# Designing a minibinder against a NarL/FixJ family response regulator

The target is a DNA-binding NarL/FixJ family response regulator from Actinomycetes, possibly a single domain of it: MNRPRYVVGTGADATTVLRRLAREGWRTRESFALPEAAWDVSDARLVLFGRIIDVETVRLAVLAAARGAGVVAVIECESDLGRALLADLSRVGPVVRGVEDGTSDALPLSEEQCQLLERLANGETIAAAAAAEYLSLRTANRRIAQARDALGVTTTREAVLAYIRRRRR

The starting design is a helical minibinder of 68 residues: QMSAKSKAQVKFLKKAKKELIKEFAKAKKDGDKERARNLKRILEIVFRFLADYGEGFDEYADFLAKNQ

Here is the predicted structure of the unmutated complex.
């Protein structure tokens, strides 16, 4: 069984992945440190995550993966450090670059949420989008906040980007 | 001069190396080719990390030569 191994460019993408993994029953920890004495930690169903900015943290993440933990790393994939991480993680097992998987077939969004995000994706302001959908600004903001939660992101821009990448045409 | 954090990681890696070598030999003896292959890949990582800390260069080279 393959453990989750994700390398992403932004904290928003990491949040999307981590929310999905949490729904699948994985425990998450914002640290690549594994203080456990035993080498094999596979039974813990644990995913370690964080931003990687130095070689020592690359080593911690790779060792965590080799010990059977899942990994979600935030790093510039095209940097020297990102390439080193990808190379070493790939020796442990399959690595996903980005948030892509088989879940893009259905968005966890209502039709009304999708309508608002589509308008924002086309460059409309929240106020203009609300007016176009015959909504108060308060209702539009609430639906956008609900869409952020459903997509596992913290900003409206992240929600729009996540919507664009996952929408079906 | 290594930091206290680096010294602790080297100590952990050396202990893990010994345990992994035993598991690798057992997997080979048992004919478990998939497990042996996985353990070899992990051992190569552990040896390289130790070498990055300045530890066990000769042992790493010897392991690679013997376990192509």
């Amino acid at each position: 069984m393959n453990r989750p191994r994700y390398v992403v460019g932004t904290g928003a993408d990491a949040t999307t992945v981590l929310r999905r993994l949490a729904r699948e029953g994985w425990r998450t920890r914002e640290s690549f440190a594994l203080p456990e004495a035993a080498w094999d930690v596979s039974d813990a169903r644990l995913v370690l995550f964080g931003r990687i900015i130095d070689v020592e943290t690359v080593r911690l993440a790779v060792l965590a993966a080799a010990r059977g933990a899942g990994v979600v790393a935030v790093i510039e994939c095209e940097s020297d450090l990102g390439r080193a991480l990808l190379a070493d993680l790939s020796r442990v097992g399959p690595v996903v670059r980005g948030v892509e998987d088989g879940t893009s077939d259905a968005l966890p969004l209502s039709e009304e949420q999708c309508q608002l995000l589509e308008r924002l994706a086309n460059g409309e302001t929240i106020a203009a989008a609300a007016a176009a959908e015959y909504l108060s600004l308060r209702t539009a903001n609430r639906r956008i906040a609900q869409a952020r939660d459903a997509l596992g992101v913290t900003t409206t821009r992240e929600a729009v980007l996540a919507y664009i990448r996952r929408r079906r045409r | 001069q290594m930091s206290a954090k680096s010294k602790a990681q080297v100590k952990f890696l050396k202990k893990a190396k010994k345990e992994l070598i035993k598991e690798f030999a057992k997997a080979k003896k048992d004919g478990d080719k998939e497990r042996a292959r996985n353990l070899k890949r992990i051992l190569e990582i552990v040896f390289r990390f130790l070498a990055d800390y300045g530890e066990g260069f000769d042992e790493y080279a010897d392991f690679l030569a013997k376990n192509q």

The target's site combines nonpolar side chains (Leu60, Val62, Leu63, Ala66, Val92) with charged ones (Glu56, Arg59, Asp88, Arg91), all on helices, plus Trp39 on a loop. Every complex here is a computed model, and every outcome is a prediction drawn from such models, not a measurement.

Each mutant is made from the incumbent, the best design so far, and compared with it. Below, target residues are labelled as such; all others are the binder's.

## The contact faces of helices 1 and 2

What does p.Gln9Glu/p.Arg37Asp do? Gln9, on helix 1, only grazes target Glu56, Arg59, Leu60 and Leu63, while Arg37, on helix 2, has no lasting contact.

Result: The mutant is superior by the score and becomes the incumbent. Glu9 forms a salt bridge with target Arg59, and Asp37 stays free. Ile42 gains packing against target Val92, and Val46 against target Trp39, while Asp52 stops packing against target Arg59. The new charge pair is a plausible cause, though neither substitution is tested alone.

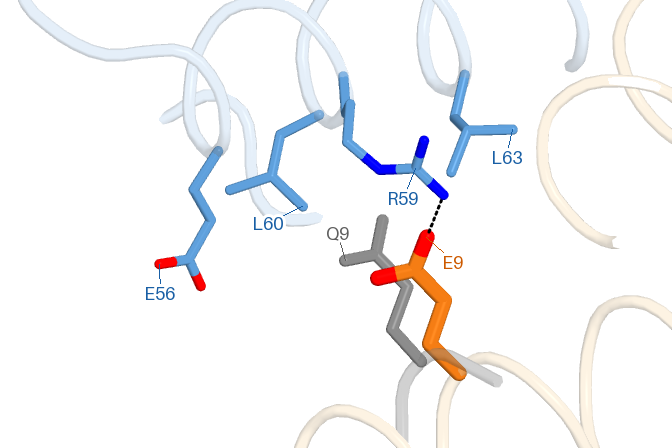
The p.Gln9Glu substitution, old side chain gray and new orange, with target Glu56, Arg59, Leu60 and Leu63 in blue. These views use one predicted model apiece and draw its polar contacts as dashes; the text counts only contacts that most of the models share.

How does p.Leu13Phe/p.Asn38Phe/p.Ile45Thr fare? Leu13, on helix 1, rests against target Leu63. On helix 2, Asn38 brushes target Val92 and Ile45 meets target Val62.

Result: It is far inferior by the score, with no reliable binding pose. Added bulk may crowd the interface while threonine removes nonpolar surface, but no contacts are available to check this.

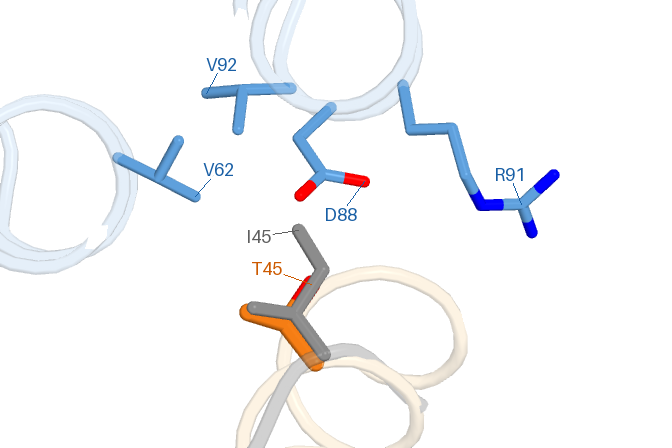
The p.Ile45Thr substitution laid onto the earlier pose, with target Val62, Asp88, Arg91 and Val92.

On helix 2, Arg41 hydrogen-bonds to the backbone of target Arg91. What follows from p.Arg41Tyr?

Result: By the score, this mutant is inferior. Tyr41 hardly reaches target Arg91, Lys5 loses a salt bridge with target Glu56, and Ile42 leaves target Val92. The ring probably gives up a polar attachment without supplying another.

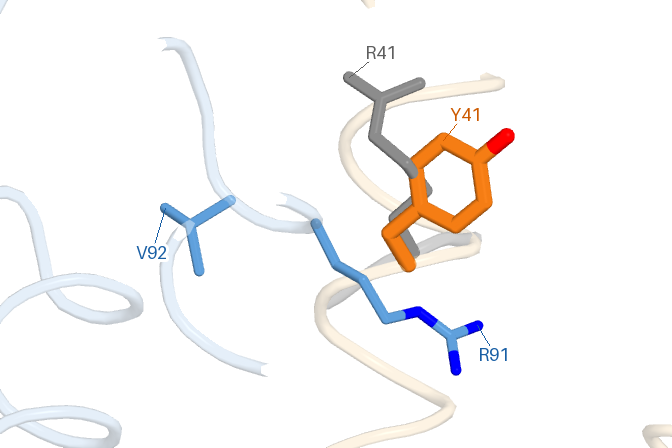
The p.Arg41Tyr substitution beside target Arg91 and Val92.

What about p.Lys5Asp/p.Leu13Pro, on helix 1? Lys5 pairs with target Glu56, and Leu13 touches target Leu63.

Result: The mutant is far inferior by the score and cannot be placed with confidence. Aspartate may repel target Glu56, and proline, lacking an amide hydrogen, may disturb the helix here.

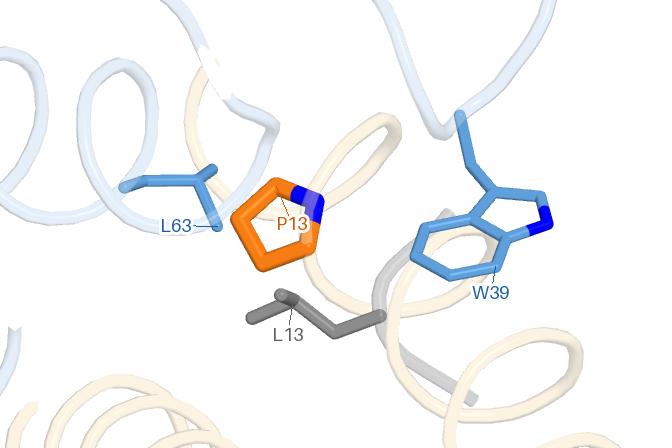
The p.Leu13Pro substitution with target Trp39 and Leu63.

## Around the target's nonpolar patch

Phe49, on helix 2, lies against target Arg59, Val62 and Leu63, with a backbone hydrogen bond to that arginine. How does p.Phe49Asp compare?

Result: It proves far inferior by the score. Asp49 still touches target Arg59 and forms a salt bridge with it, but loses target Val62 and Leu63. A charge pair apparently cannot replace a ring covering nonpolar surface.

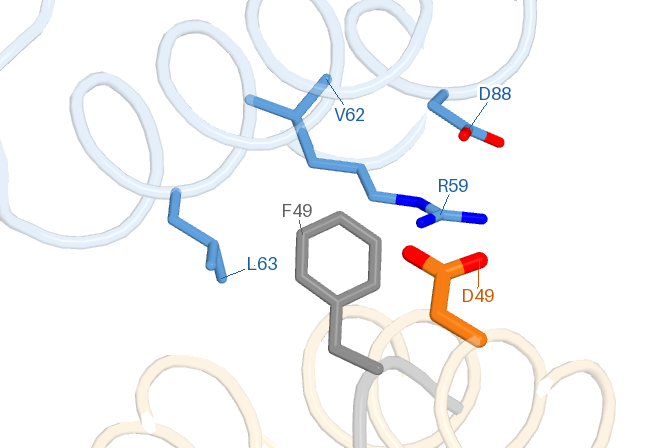
The p.Phe49Asp substitution with target Arg59, Val62, Leu63 and Asp88.

Leu20, on helix 1, touches target Trp39; Ile42, on helix 2, touches target Trp39, Ala66 and Val92. What does p.Leu20Val/p.Ile42Trp do?

Result: This pair is far inferior by the score, and no dependable pose emerges. Valine may fall short of target Trp39, or tryptophan may overfill the space that isoleucine occupies.

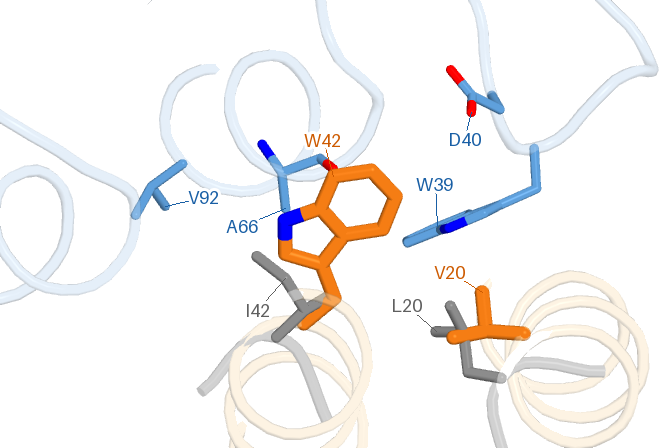
The p.Leu20Val/p.Ile42Trp substitutions with target Trp39, Asp40, Ala66 and Val92.

How does p.Arg41Tyr/p.Glu44Gln/p.Ile45Gln fare on helix 2? Arg41 bonds to the backbone of target Arg91, Glu44 pairs with its charge, and Ile45 contacts target Val62.

Result: The mutant is inferior by the score, and the binder shifts. Tyr41 meets target Ala66, Gln44 has no stable partner, and Gln45 skims target Leu63 and Ala66. Phe12 leaves target Trp39 and Arg67. Lys5 trades target Glu56 for target Asp54, while Ser6 hydrogen-bonds to target Glu56. The new contacts seem not to repay the lost ones.

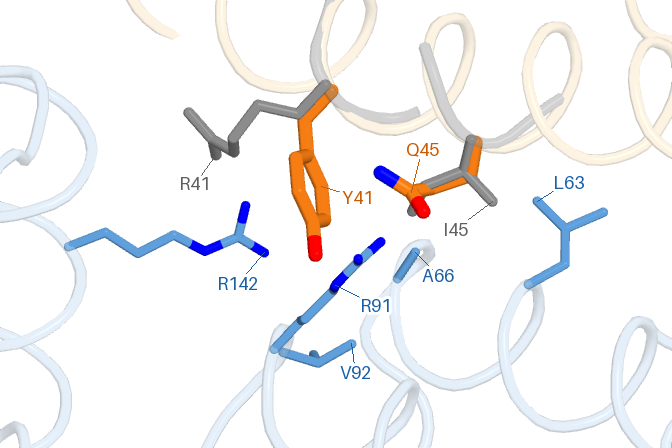
The p.Arg41Tyr/p.Ile45Gln substitutions, old binder laid onto the new pose, with target Leu63, Ala66, Arg91, Val92 and Arg142.

What happens with p.Arg41Phe/p.Ile42Tyr? Arg41 holds the backbone of target Arg91, and Ile42 sits among target Trp39, Ala66 and Val92.

Result: By the score it is far inferior, and its pose is uncertain. Both mutants with a large ring at position 42 fare badly, suggesting limited room, although each carries another substitution.

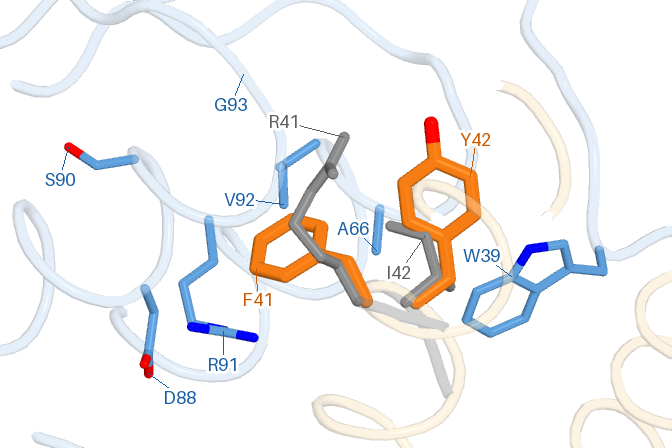
The p.Arg41Phe/p.Ile42Tyr substitutions laid onto the earlier pose, with target Trp39, Ala66, Asp88, Ser90, Arg91, Val92 and Gly93.

## The charged rim

On helix 2, Arg48 forms a salt bridge with target Asp88, and Tyr53 leans on target Arg59. What comes of p.Arg48Asn/p.Tyr53Phe?

Result: The mutant is far inferior by the score. In a shifted pose, Asn48 merely grazes target Arg91, while Phe53 stays against target Arg59. Asp52 loses its salt bridge with that arginine, and Ile42 leaves target Val92. Lost charge pairing probably matters, though the missing hydroxyl may too.

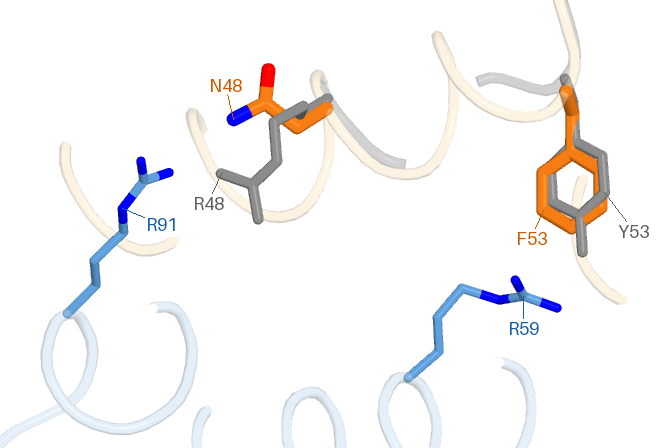
The p.Arg48Asn/p.Tyr53Phe substitutions, old binder laid onto the new pose, with target Arg59 and Arg91.

Glu9 pairs with target Arg59, and Leu13 contacts target Leu63. How does p.Glu9Gln/p.Leu13Phe compare?

Result: It comes out far inferior by the score. Gln9 touches target Glu56, and Phe13 meets target Arg59 and Leu63. Phe12 moves from target Trp39 and Arg67 to target Leu63, and Arg48 nears the like charge of target Arg91. The broken salt bridge, the bulkier ring or both could be responsible.

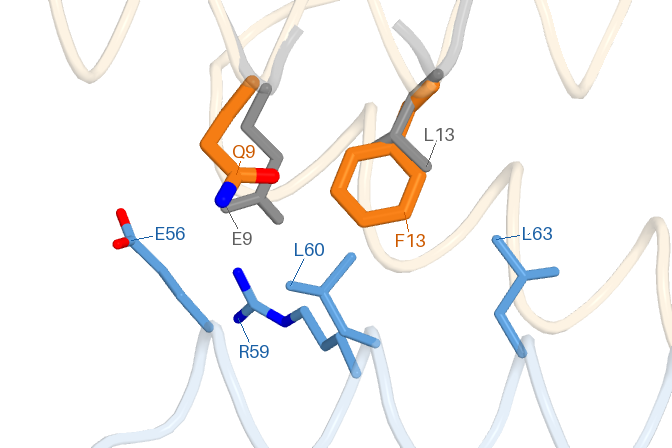
The p.Glu9Gln/p.Leu13Phe substitutions, old binder laid onto the new pose, with target Glu56, Arg59, Leu60 and Leu63.

What does p.Lys5His/p.Ile45Glu do, given that Lys5 pairs with target Glu56 and Ile45 touches target Val62?

Result: This mutant is inferior by the score. His5 makes no lasting contact. Glu45 forms a salt bridge with target Arg91, but Glu44 loses its own, and Arg41 switches to the backbone of target Val92. The design seems to swap one charge pair for another while sacrificing nonpolar packing and the Lys5 contact.

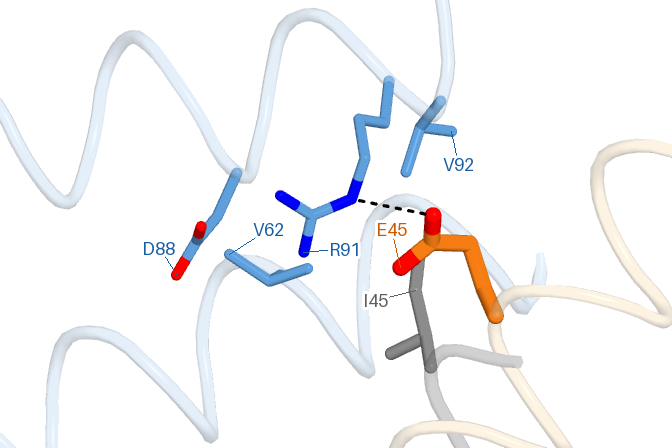
The p.Ile45Glu substitution with target Val62, Asp88, Arg91 and Val92.

## The central patch and its flanks

Phe49 covers target Arg59, Val62 and Leu63. What follows from p.Phe49Trp?

Result: The mutant is superior by the score and becomes the incumbent. Trp49 keeps that packing and hydrogen-bonds to target Asp88. The binder shifts: Phe12 exchanges target Trp39 and Arg67 for target Leu60 and Leu63, and Ala16 leaves target Trp39. Indole likely suits this spot because it offers both a broad nonpolar face and an NH for the nearby carboxylate.

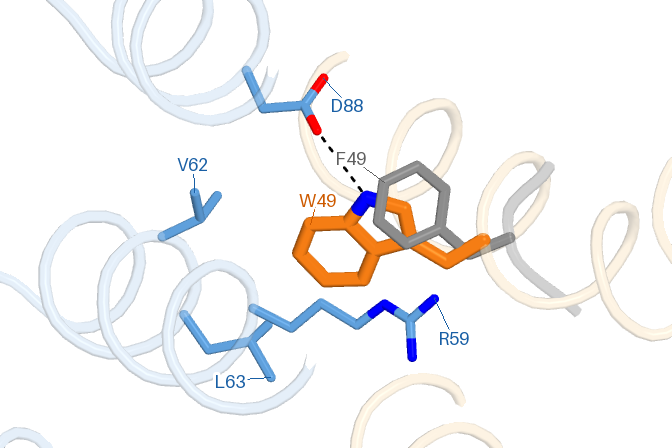
The p.Phe49Trp substitution, old binder laid onto the new pose, with target Arg59, Val62, Leu63 and Asp88.

Lys40, on helix 2, has no regular partner on the target. How does p.Lys40Ile fare?

Result: The two designs are about level by the score, so Lys40 stays. Ile40 also makes no lasting contact, which probably explains the indifference.

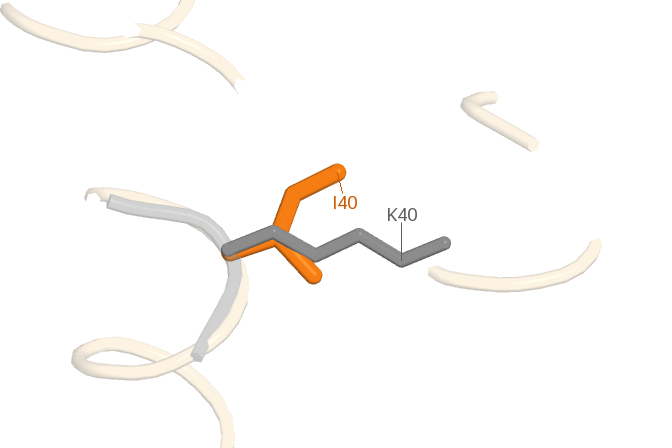
The p.Lys40Ile substitution, with no target residue near enough to draw.

What about p.Gln1Asn/p.Ala16Pro/p.Arg41Asp? Gln1 lies free in a loop, Ala16 on helix 1 now touches target Leu63, and Arg41 bonds to the backbone of target Arg91.

Result: Superior by the score, this mutant becomes the incumbent. Asn1 stays free, Pro16 meets target Trp39 and Leu63, and Asp41 lies against target Arg91 in a salt bridge. Asn38 gains hydrogen bonds to the backbone of target Arg91 and Val92, and Ile42 regains target Val92. Complementary charge and proline's compact ring may both help, despite proline's usual cost in a helix, but their effects cannot be separated.

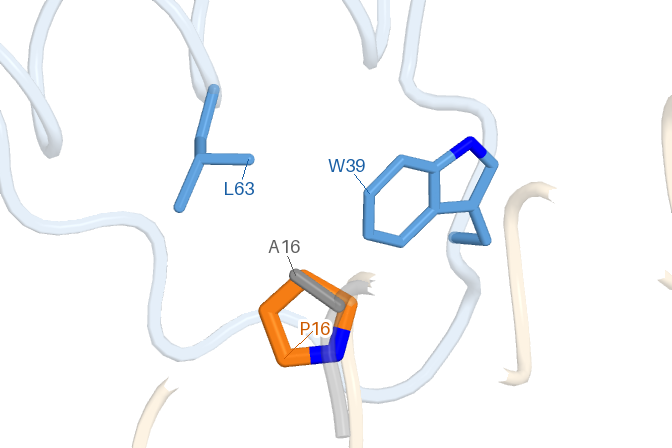
The p.Ala16Pro substitution, old binder laid onto the new pose, with target Trp39 and Leu63.

## Along helix 1

Glu23 rests against target Trp39. What does p.Glu23Ala do?

Result: It is inferior by the score. Ala23 loses the contact, suggesting that glutamate's longer side chain supplies useful packing against the ring.

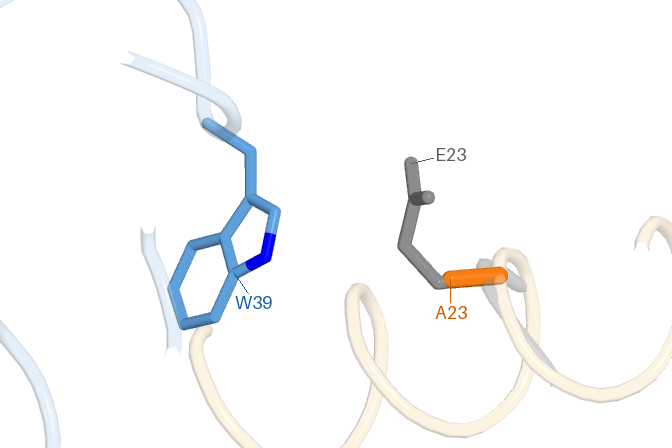
The p.Glu23Ala substitution beside target Trp39.

Lys5 now only brushes target Glu56, and Leu64, on helix 3, has no stable target contact. How does p.Lys5Arg/p.Leu64Lys compare?

Result: It is essentially tied by the score, and the incumbent stays. Arg5 forms a salt bridge with target Glu56, while Lys64 remains free. A peripheral charge pair may be worth little, or the two substitutions may offset each other.

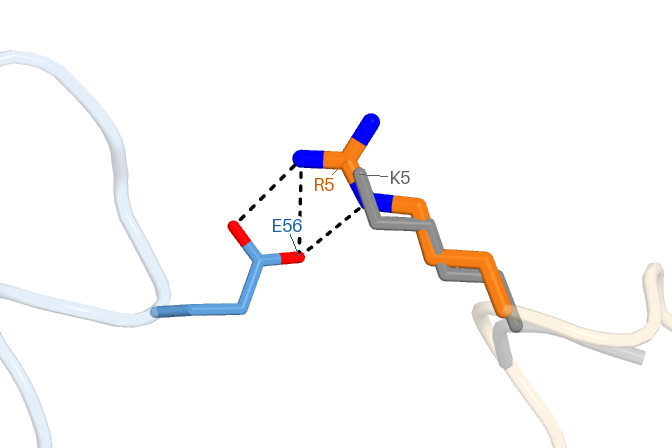
The p.Lys5Arg substitution beside target Glu56.

Phe12 lies against target Leu60 and Leu63. What comes of p.Phe12Met?

Result: By the score, the mutant is far inferior. Met12 holds no lasting contact, Asn38 loses its bond to target Arg91, and Ile42 leaves target Val92. A flexible nonpolar chain apparently cannot replace the flat ring, which may help seat both helices.

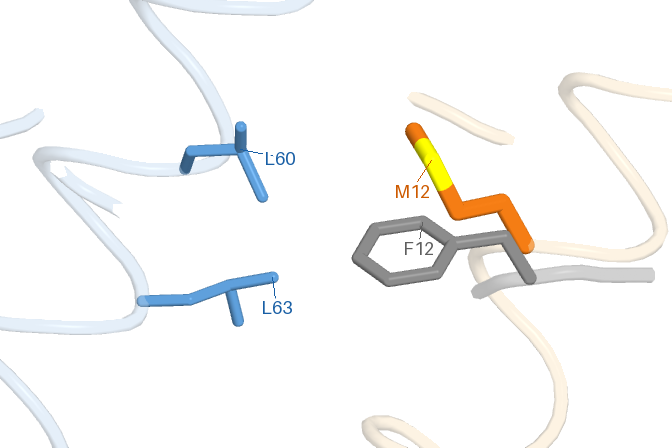
The p.Phe12Met substitution with target Leu60 and Leu63.

## The whole interface

The overall best design carries p.Gln1Asn/p.Gln9Glu/p.Ala16Pro/p.Arg37Asp/p.Arg41Asp/p.Phe49Trp. It is far superior to the start by the score, and its interface is predicted with confidence.

Its sequence is: NMSAKSKAEVKFLKKPKKELIKEFAKAKKDGDKERADNLKDILEIVFRWLADYGEGFDEYADFLAKNQ

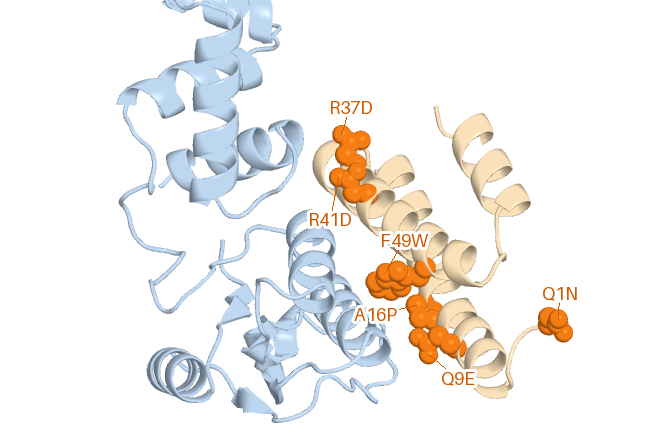
The final complex, target pale blue and binder pale orange, with side chains that differ from the start as orange spheres.

The predictions favor aromatic rings over the target's nonpolar patch: Phe12 on target Leu60 and Leu63, and Trp49 on target Arg59, Val62 and Leu63, with a hydrogen bond to target Asp88. They also favor enough length at position 23 to reach target Trp39, which Pro16, Glu19 and Leu20 touch as well.

Mostly on the evidence of combined substitutions, they favor aliphatic side chains at positions 13, 42 and 45, surrounded by complementary charges: Glu9 for target Arg59, Asp41 and Glu44 for target Arg91, and Arg48 for target Asp88. They argue against removing the rings at 12 or 49 or placing one at 41, and more tentatively against bulky rings at 13 or 42, proline at 13 and polar side chains at 45. In these models, a new salt bridge does not make up for lost nonpolar packing.